Side-chain changes in a minibinder against tRNA-specific adenosine deaminase

Our starting design is a helical minibinder of 85 residues, which lays its first and third helices against tRNA-specific adenosine deaminase from Pseudomonadota. Every structure and binding outcome here is computed, and none comes from an experiment.

The target sequence is: MGINDAFWMAQAYEFALKAKEQGEVPVGAVLVADDNVTLLGQGWNQVIQTNDPCAHAELIAIRAAATRLHNYRLLNTTLYVTLEPCSMCAGALIHARIARLVFATRDFKAGAAGSVYNLLQGYPLNHQVQIDEGIMQQPCATLLADFFKNRR

The starting binder is: SEEEEARRLMREIIKNFGKIYIALFIEADKMSDEELIEIYDKYMKKAKKYAKKLKNPELKELYEKMRRNAKRRFREVLEENARKQ

Co-folded model of the target and the binder:
């Protein structure tokens, strides 16, 4: 886990804070080019405000990057997300040809990158996603825990 | 090229912010406040040195946002440490 990963996860964390400020589940994501410098897309959870059950941070970041690049194939890119992707978002990473996923904290209820299942590394054909986890795990887990505690 | 130089400068800026975030998020529980302050000041100064060379206004604005976010998080970590004492 490198110095650049800490920086980019910190940016995803800032987008998670934006989601929290808007009353959304606090998940943030950034998609970074293979130069490790260029931000291609960003997103935060917007399910409630948009009435869209698919408006997860990951999908918003992927769509922003695909629109910017005029290409749905996002080869050699890295997605940083504060929470382990669910099965929907894991599928999107495969379709977008994301090279590397970095997530901060596990989702033990719905995580599809190793917790409940692994949809990213069991595929025998066409595309594999490198998975790294744990950078900024505690700040991101605390943010989620606080959010759900306050919603009791 | 000018674009290549801008990318090189941003890579150095990101590296120096990355060192700050490693200290703040990963190693903070193993460091004194004095060590955290020293690392923060050192790498913020280095990042600023590279940022002064940026010509693109969008990149300058990005740097300022990065600086503000890092300062806010740095303050939060020190405040959290104070509550633990």
């Amino acid at each position: 886990m490198g110095i650049n990963d800490a920086f980019w996860m910190a940016q995803a964390y800032e987008f998670a804070l934006k989601a929290k400020e808007q009353g959304e589940v606090p998940v943030g994501a950034v998609l970074v080019a293979d130069d490790n410098v260029t931000l291609l897309g960003q997103g935060w959870n917007q399910v409630i405000q948009t009435n869209d059950p698919c408006a997860h941070a990951e999908l918003i970041a992927i769509r922003a990057a695909a629109t910017r690049l005029h290409n749905y194939r996002l080869l050699n890119t890295t997605l940083y997300v504060t929470l382990e992707p669910c099965s929907m978002c894991a599928g999107a990473l495969i379709h977008a040809r994301i090279a590397r996923l970095v997530f901060a904290t596990r989702d033990f209820k719905a995580g599809a990158a190793g917790s409940v299942y692994n949809l990213l590394q069991g595929y025998p054909l066409n595309h594999q996603v490198q998975i790294d986890e744990g950078i900024m795990q505690q700040p991101c887990a605390t943010l989620l825990a606080d959010f759900f505690k306050n919603r009791r | 090229s000018e674009e290549e130089e801008a990318r090189r400068l941003m890579r150095e800026i990101i590296k120096n912010f990355g060192k700050i975030y490693i200290a703040l998020f990963i190693e903070a529980d193993k460091m004194s406040d004095e060590e955290l302050i020293e690392i923060y000041d050192k790498y913020m100064k280095k990042a600023k040195k590279y940022a002064k060379k940026l010509k693109n206004p969008e990149l300058k604005e990005l740097y300022e946002k990065m600086r503000r976010n890092a300062k806010r998080r740095f303050r939060e970590v020190l405040e959290e440490n104070a509550r633990k004492q």

Along the binder's first helix, Ile14, Phe17 and Tyr21 gather around target Phe7, while Lys15, Lys19 and Ile22 meet target Ile3. At one end, binder Arg7 pairs with target Asp35, and at the other, binder Phe25 rests against target Met136 and Pro139. From the third helix, Met66 reaches target Phe7, and Asn69 and Arg72 meet target Glu14. We compare each candidate with the parent sequence, meaning the best design so far.

We begin with Arg73Leu, which is predicted to weaken binding. This third-helix arginine only grazes target Tyr13, and with leucine the binder cannot be placed reliably. So faint a contact does not explain the loss, and we keep arginine.

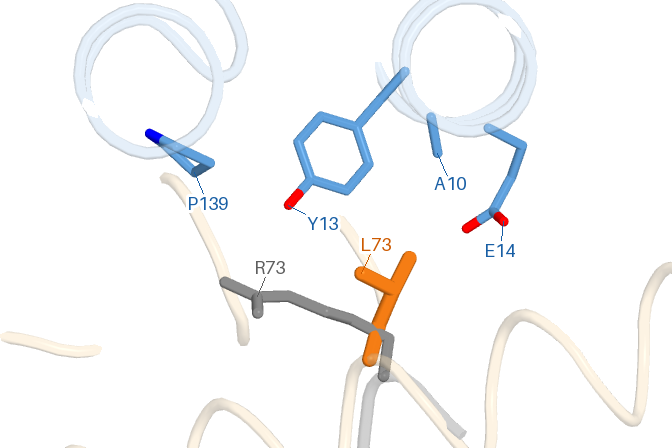
Arg73Leu is shown near target Tyr13 and Glu14, with the old side chain in gray, the new one in orange and target residues in blue. These views use one predicted model apiece and draw its polar contacts as dashes; the text counts only contacts that most of the models share.

Gly18Tyr is expected to hurt badly. The glycine lies on the first helix, just within reach of target Ile3, Ala6 and Phe7. The candidate has no dependable modelled position, but a reasonable inference is that a ring here would hold the helix away from the target.

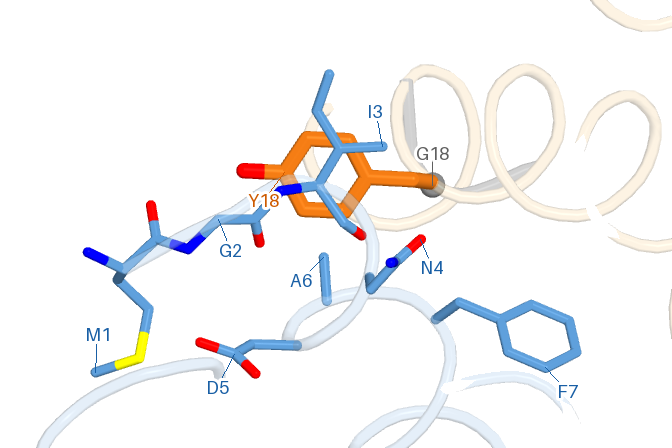
Gly18Tyr is laid onto the parent's pose beside target Ile3, Ala6 and Phe7.

Next comes Ile14Thr/Arg72Glu/Arg73Glu, predicted to weaken binding greatly. No trustworthy complex emerges, so we reason from the parent sequence. Threonine would offer less hydrocarbon to target Phe7 and Val37, and glutamate at 72 would turn attraction to target Glu14 into repulsion, with another negative charge next door at 73. We cannot separate these effects.

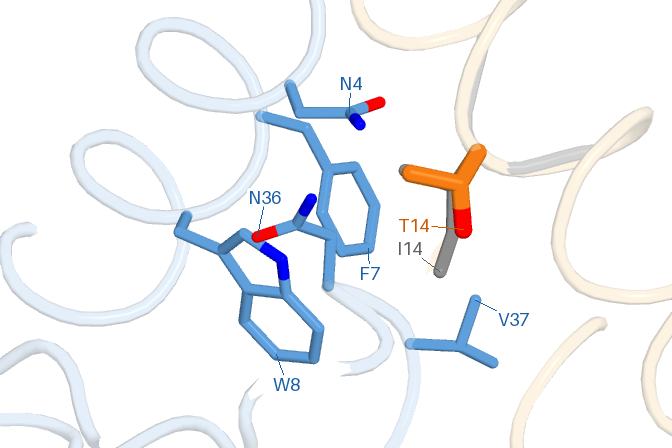
Ile14Thr is overlaid on the parent's pose near target Phe7 and Val37.

With Gly18Ile, binding is predicted to weaken sharply, and the binder's placement becomes uncertain. Isoleucine might seem a good partner for target Ile3 and Phe7, but a hydrophobic side chain helps only if it fits, and this one probably does not.

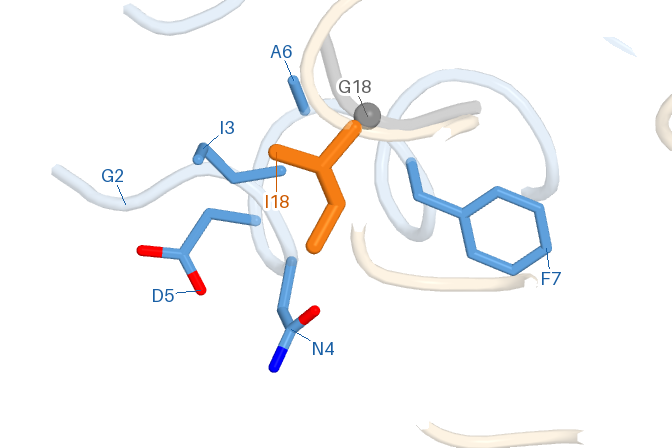
Gly18Ile is set onto the parent's pose, facing target Ile3, Ala6 and Phe7.

The candidate Phe17Trp/Tyr21Lys/Arg72Phe is expected to hurt severely. In the parent sequence, both rings lean on target Phe7, and binder Arg72 pairs with target Glu14. The mutations enlarge one ring, replace the other with a charged chain and remove the charge pair. Any of these could matter, and there is no reliable structure to consult.

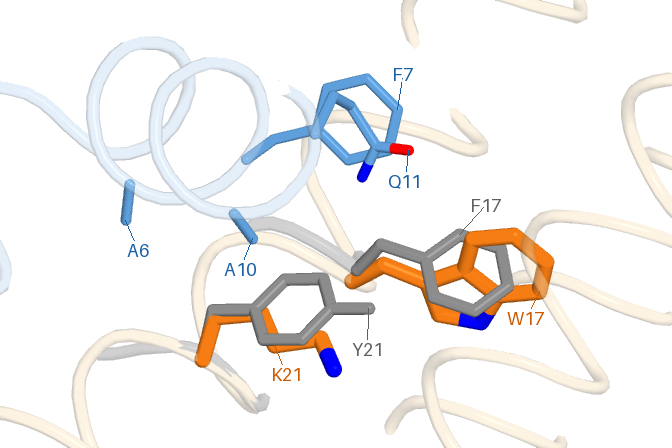
Tyr21Lys and Phe17Trp are superimposed on the parent's pose near target Phe7 and Ala10.

Now take Lys15Leu, which is predicted to strengthen binding. Both side chains reach from the first helix to target Ile3. Leucine plausibly suits that nonpolar neighbour better, since it offers a branched hydrocarbon surface with no charge to keep hydrated. Leu15 joins the parent sequence.

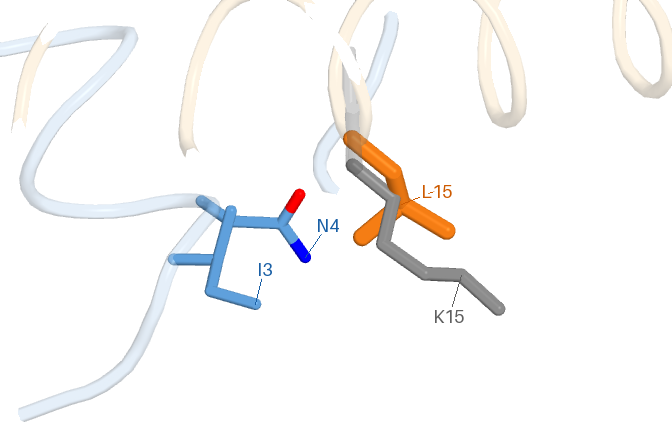
Lys15Leu appears beside target Ile3 and Asn4.

Arg7Tyr is expected to hurt a great deal. The arginine forms a salt bridge to Asp35 and lies against Val37, both in a target loop, whereas the candidate finds no convincing placement. The lost charge is one possible cause, and a rigid ring fitting poorly against the loop is another.

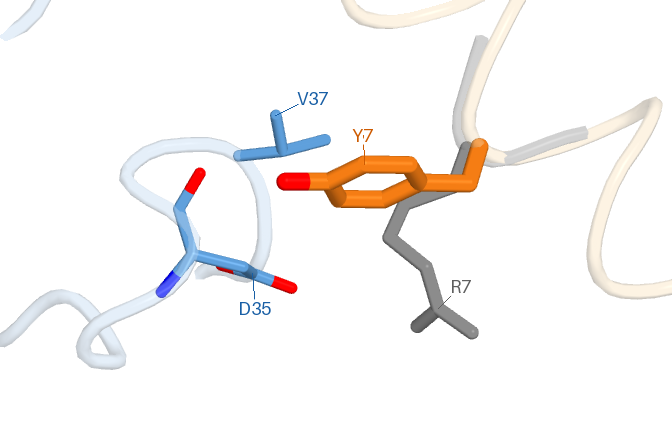
Arg7Tyr is laid onto the parent's pose next to target Asp35 and Val37.

For Asn69Ser, predicted binding is about the same. On the third helix, serine keeps the contact with target Glu14 and adds a hydrogen bond to it. Elsewhere, binder Ile14 reaches target Asn4, while binder Arg7 loses its salt bridge. The gains and losses may cancel, and the mutation is not kept.

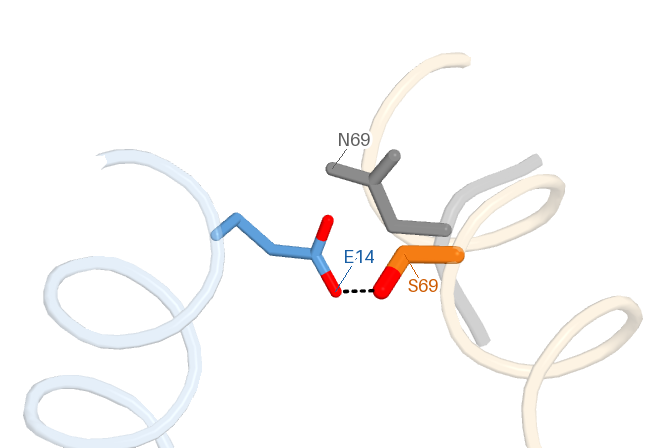
Asn69Ser is shown with target Glu14.

Gly18Val is predicted to weaken binding drastically, leaving no credible complex. Valine is smaller than tyrosine or isoleucine, yet it shares their fate. This suggests that the helix passes too close to target Ile3, Ala6 and Phe7 to admit any of them.

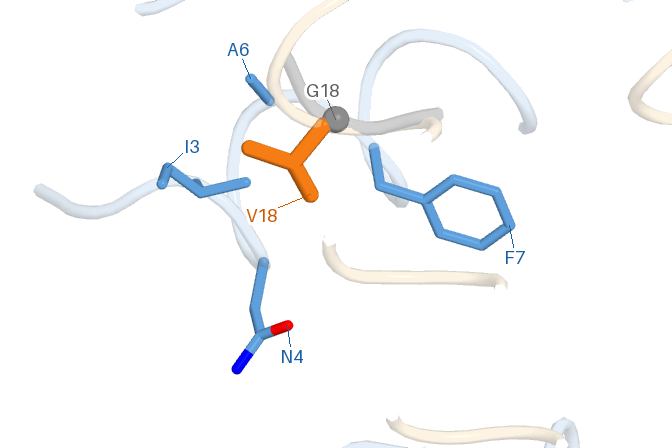
Gly18Val is overlaid on the parent's pose against target Ile3, Ala6 and Phe7.

We turn to Ile14Tyr, which is expected to hurt substantially. The isoleucine nestles against target Phe7 and Val37. The candidate's arrangement is uncertain, but a long, flat ring with a polar tip may be the wrong shape for a space that suits a compact aliphatic group.

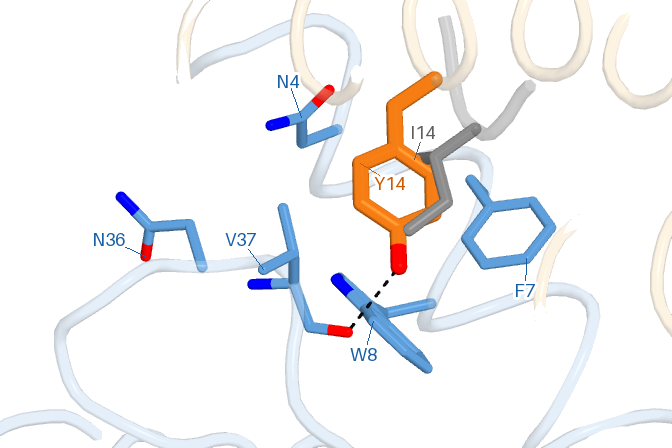
Ile14Tyr is shown among target Asn4, Phe7, Trp8 and Val37.

Met66Ala is predicted to strengthen binding greatly. Alanine still touches target Phe7 from the third helix, and new contacts appear: binder Leu62 meets the same ring, binder Glu58 pairs with target Arg68, and binder Ile14 reaches target Asn4. Removing methionine's bulk probably lets the binder settle closer. The gain comes even though binder Arg7 loses its salt bridge, and we carry Ala66 forward.

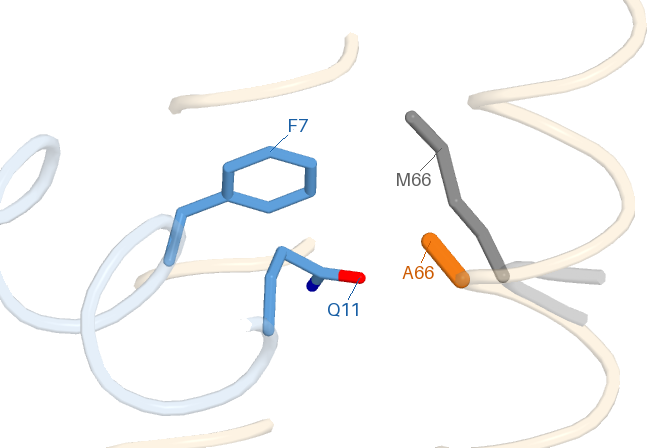
Met66Ala appears next to target Phe7 and Gln11.

Arg7Val is expected to make little difference. Valine keeps the contact with target Val37 and gives up the one with Asp35, which in this parent sequence is no longer a salt bridge. A positive charge thus seems dispensable here, hinting that tyrosine's trouble lies in its shape. Arginine stays.

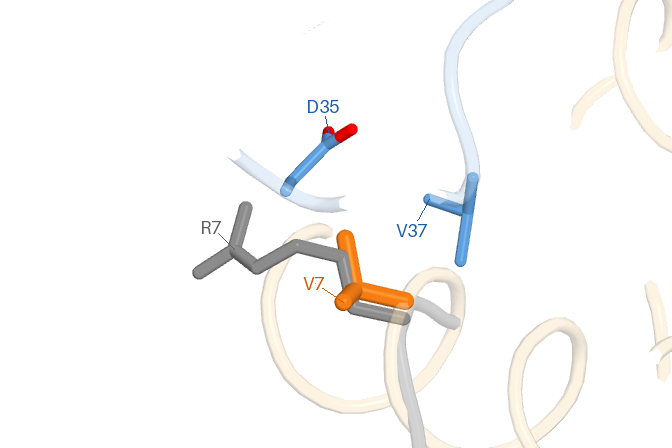
Arg7Val is drawn with target Asp35 and Val37.

Together, Met10Arg/Arg11Met/Glu58Ala are predicted to weaken binding markedly. Binder positions 10 and 11 both stay against target Val37, and the new arginine even makes a hydrogen bond to target Thr38. However, alanine at 58 cannot pair with target Arg68, binder Arg7 leaves the target loop, and binder Leu62 parts from target Trp8. These losses may outweigh the new bond, though no single mutation can be blamed.

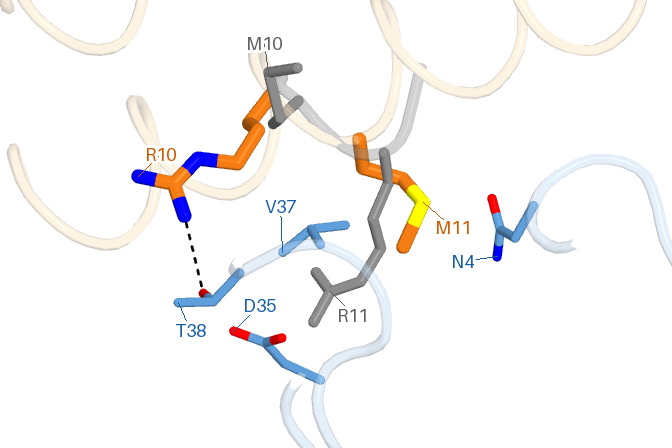
Met10Arg and Arg11Met are shown near target Asp35, Val37 and Thr38.

Leu15Ser/Phe25Asp/Arg72Val is expected to hurt heavily. Serine only brushes target Ile3 and Asn4. Where phenylalanine spans target Tyr13, Met136 and Pro139, aspartate retains just Met136, placing a charge beside a nonpolar patch. Valine loses the salt bridge to target Glu14. The damage may well be spread over all these sites.

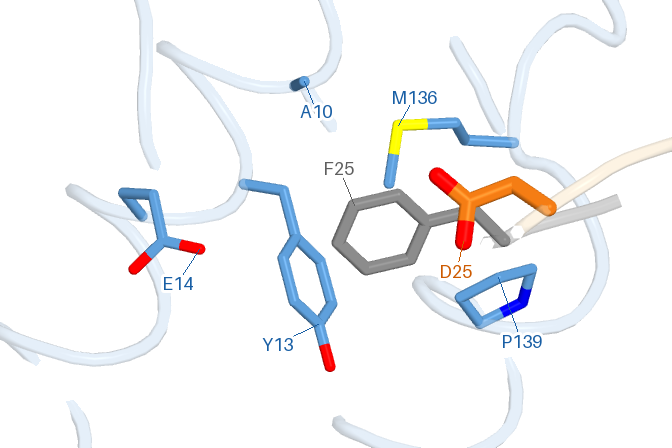
Phe25Asp is shown facing target Tyr13, Met136 and Pro139.

Lys19Glu leaves predicted binding essentially unchanged. The lysine lies against target Ile3, while glutamate only skims it. Since even a charge reversal is tolerated, this first-helix contact probably contributes little. The parent sequence keeps lysine.

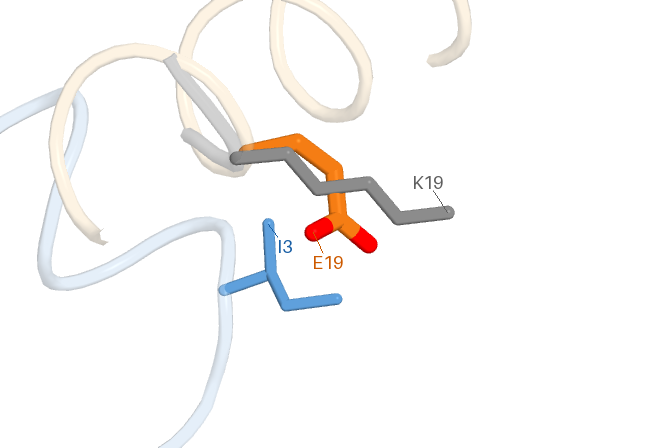
Lys19Glu appears beside target Ile3.

The combination Arg7Lys/Tyr21Phe/Asn69Ala is expected to help. Lysine restores the salt bridge to target Asp35, phenylalanine covers target Phe7 and Ala10 as tyrosine does, and alanine stays against target Glu14. Binder Phe25 also gains contact with target Ala10. Shedding a hydroxyl may suit this nonpolar surface, and alanine generally favors a helix, but no mutation is tested alone. All three enter the parent sequence.

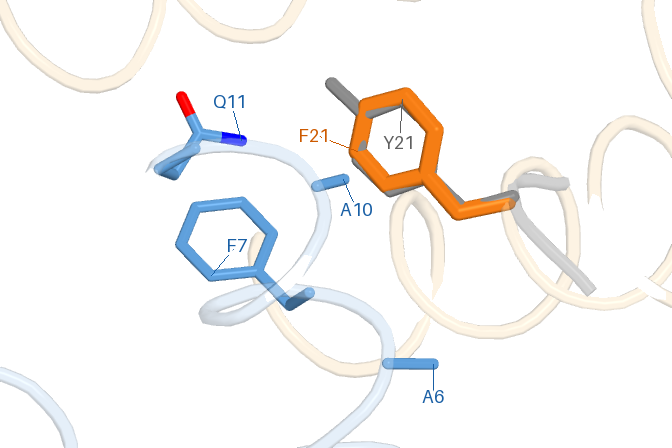
Tyr21Phe is drawn with target Ala6, Phe7, Ala10 and Gln11.

Arg11Lys is expected neither to help nor to hurt. Either side chain rests on target Val37, presumably through the hydrocarbon stretch that both possess. We retain arginine.

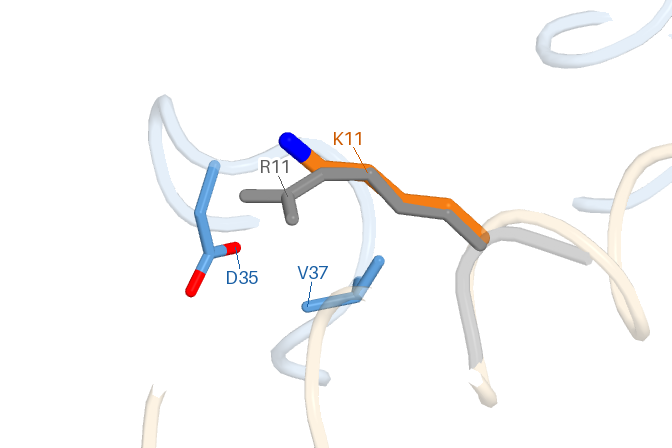
Arg11Lys is shown near target Asp35 and Val37.

With Lys7Leu/Arg11Phe/Glu58Tyr, binding is predicted to weaken severely. The mutations remove the binder's charged partners for target Asp35 and Arg68, and would bring a ring up to target Val37. Lost charge pairing and crowding are both plausible, but the modelled complex is too uncertain to decide between them.

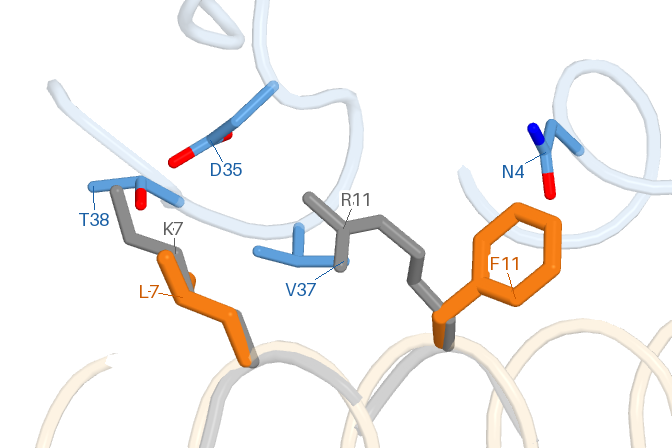
Lys7Leu and Arg11Phe are laid onto the parent's pose beside target Asp35 and Val37.

Ile14Asn/Phe21Ile/Phe25Trp is expected to hurt greatly. Asparagine makes a hydrogen bond to target Asn4 and still meets Phe7, but loses isoleucine's contacts with Trp8 and Val37. Isoleucine at 21 keeps the old contacts and adds target Ala6, while tryptophan holds target Met136 and Pro139 but lets go of Ala10 and Tyr13. Binder Ile22 also lifts away from target Ile3 and Ala6, suggesting a poorer fit along the helix.

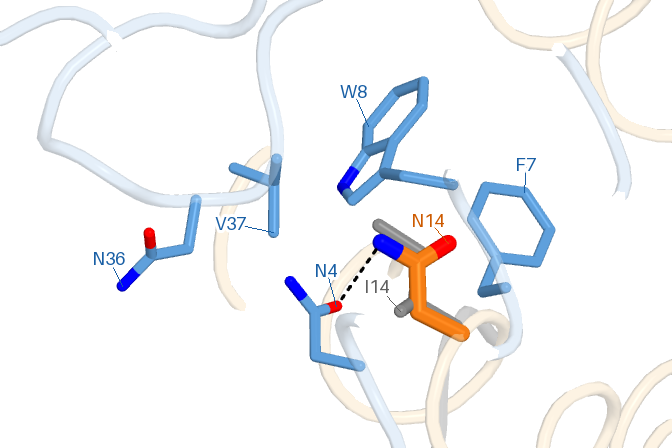
Ile14Asn is shown among target Asn4, Phe7, Trp8 and Val37.

The best design overall therefore carries Arg7Lys/Lys15Leu/Tyr21Phe/Met66Ala/Asn69Ala, and it is predicted to bind far more strongly than the start, with a confidently modelled interface.

Its sequence is: SEEEEAKRLMREIILNFGKIFIALFIEADKMSDEELIEIYDKYMKKAKKYAKKLKNPELKELYEKARRAAKRRFREVLEENARKQ

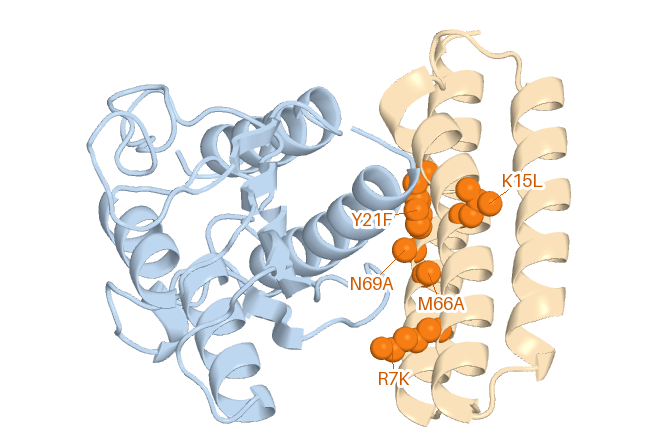
The whole final complex is shown with the target in pale blue, the binder in pale orange and side chains that differ from the start as orange spheres.

So what does this target want? The predictions favor a close, nonpolar fit around its Ile3, Phe7 and Ala10. On the binder's first helix, that means aliphatic side chains at 14, 15 and 22, and phenylalanines at 17, 21 and 25, although the evidence for the rings comes from combined mutations and that for 22 from contacts alone. They also favor small residues where the surfaces seem to approach most closely, with glycine at 18 and alanine at 66.

Around that core, the favored design pairs binder Lys7, Glu58 and Arg72 with target Asp35, Arg68 and Glu14, respectively. Position 7 also accepts valine, and 11, 19 and 69 tolerate the single mutations tried, whereas every combination that removes the pairing at 58 or 72 fares much worse. The predictions argue against bulk at 18, tyrosine at 7 or 14, and giving up nonpolar contact in the core for a polar group, even one that gains a hydrogen bond.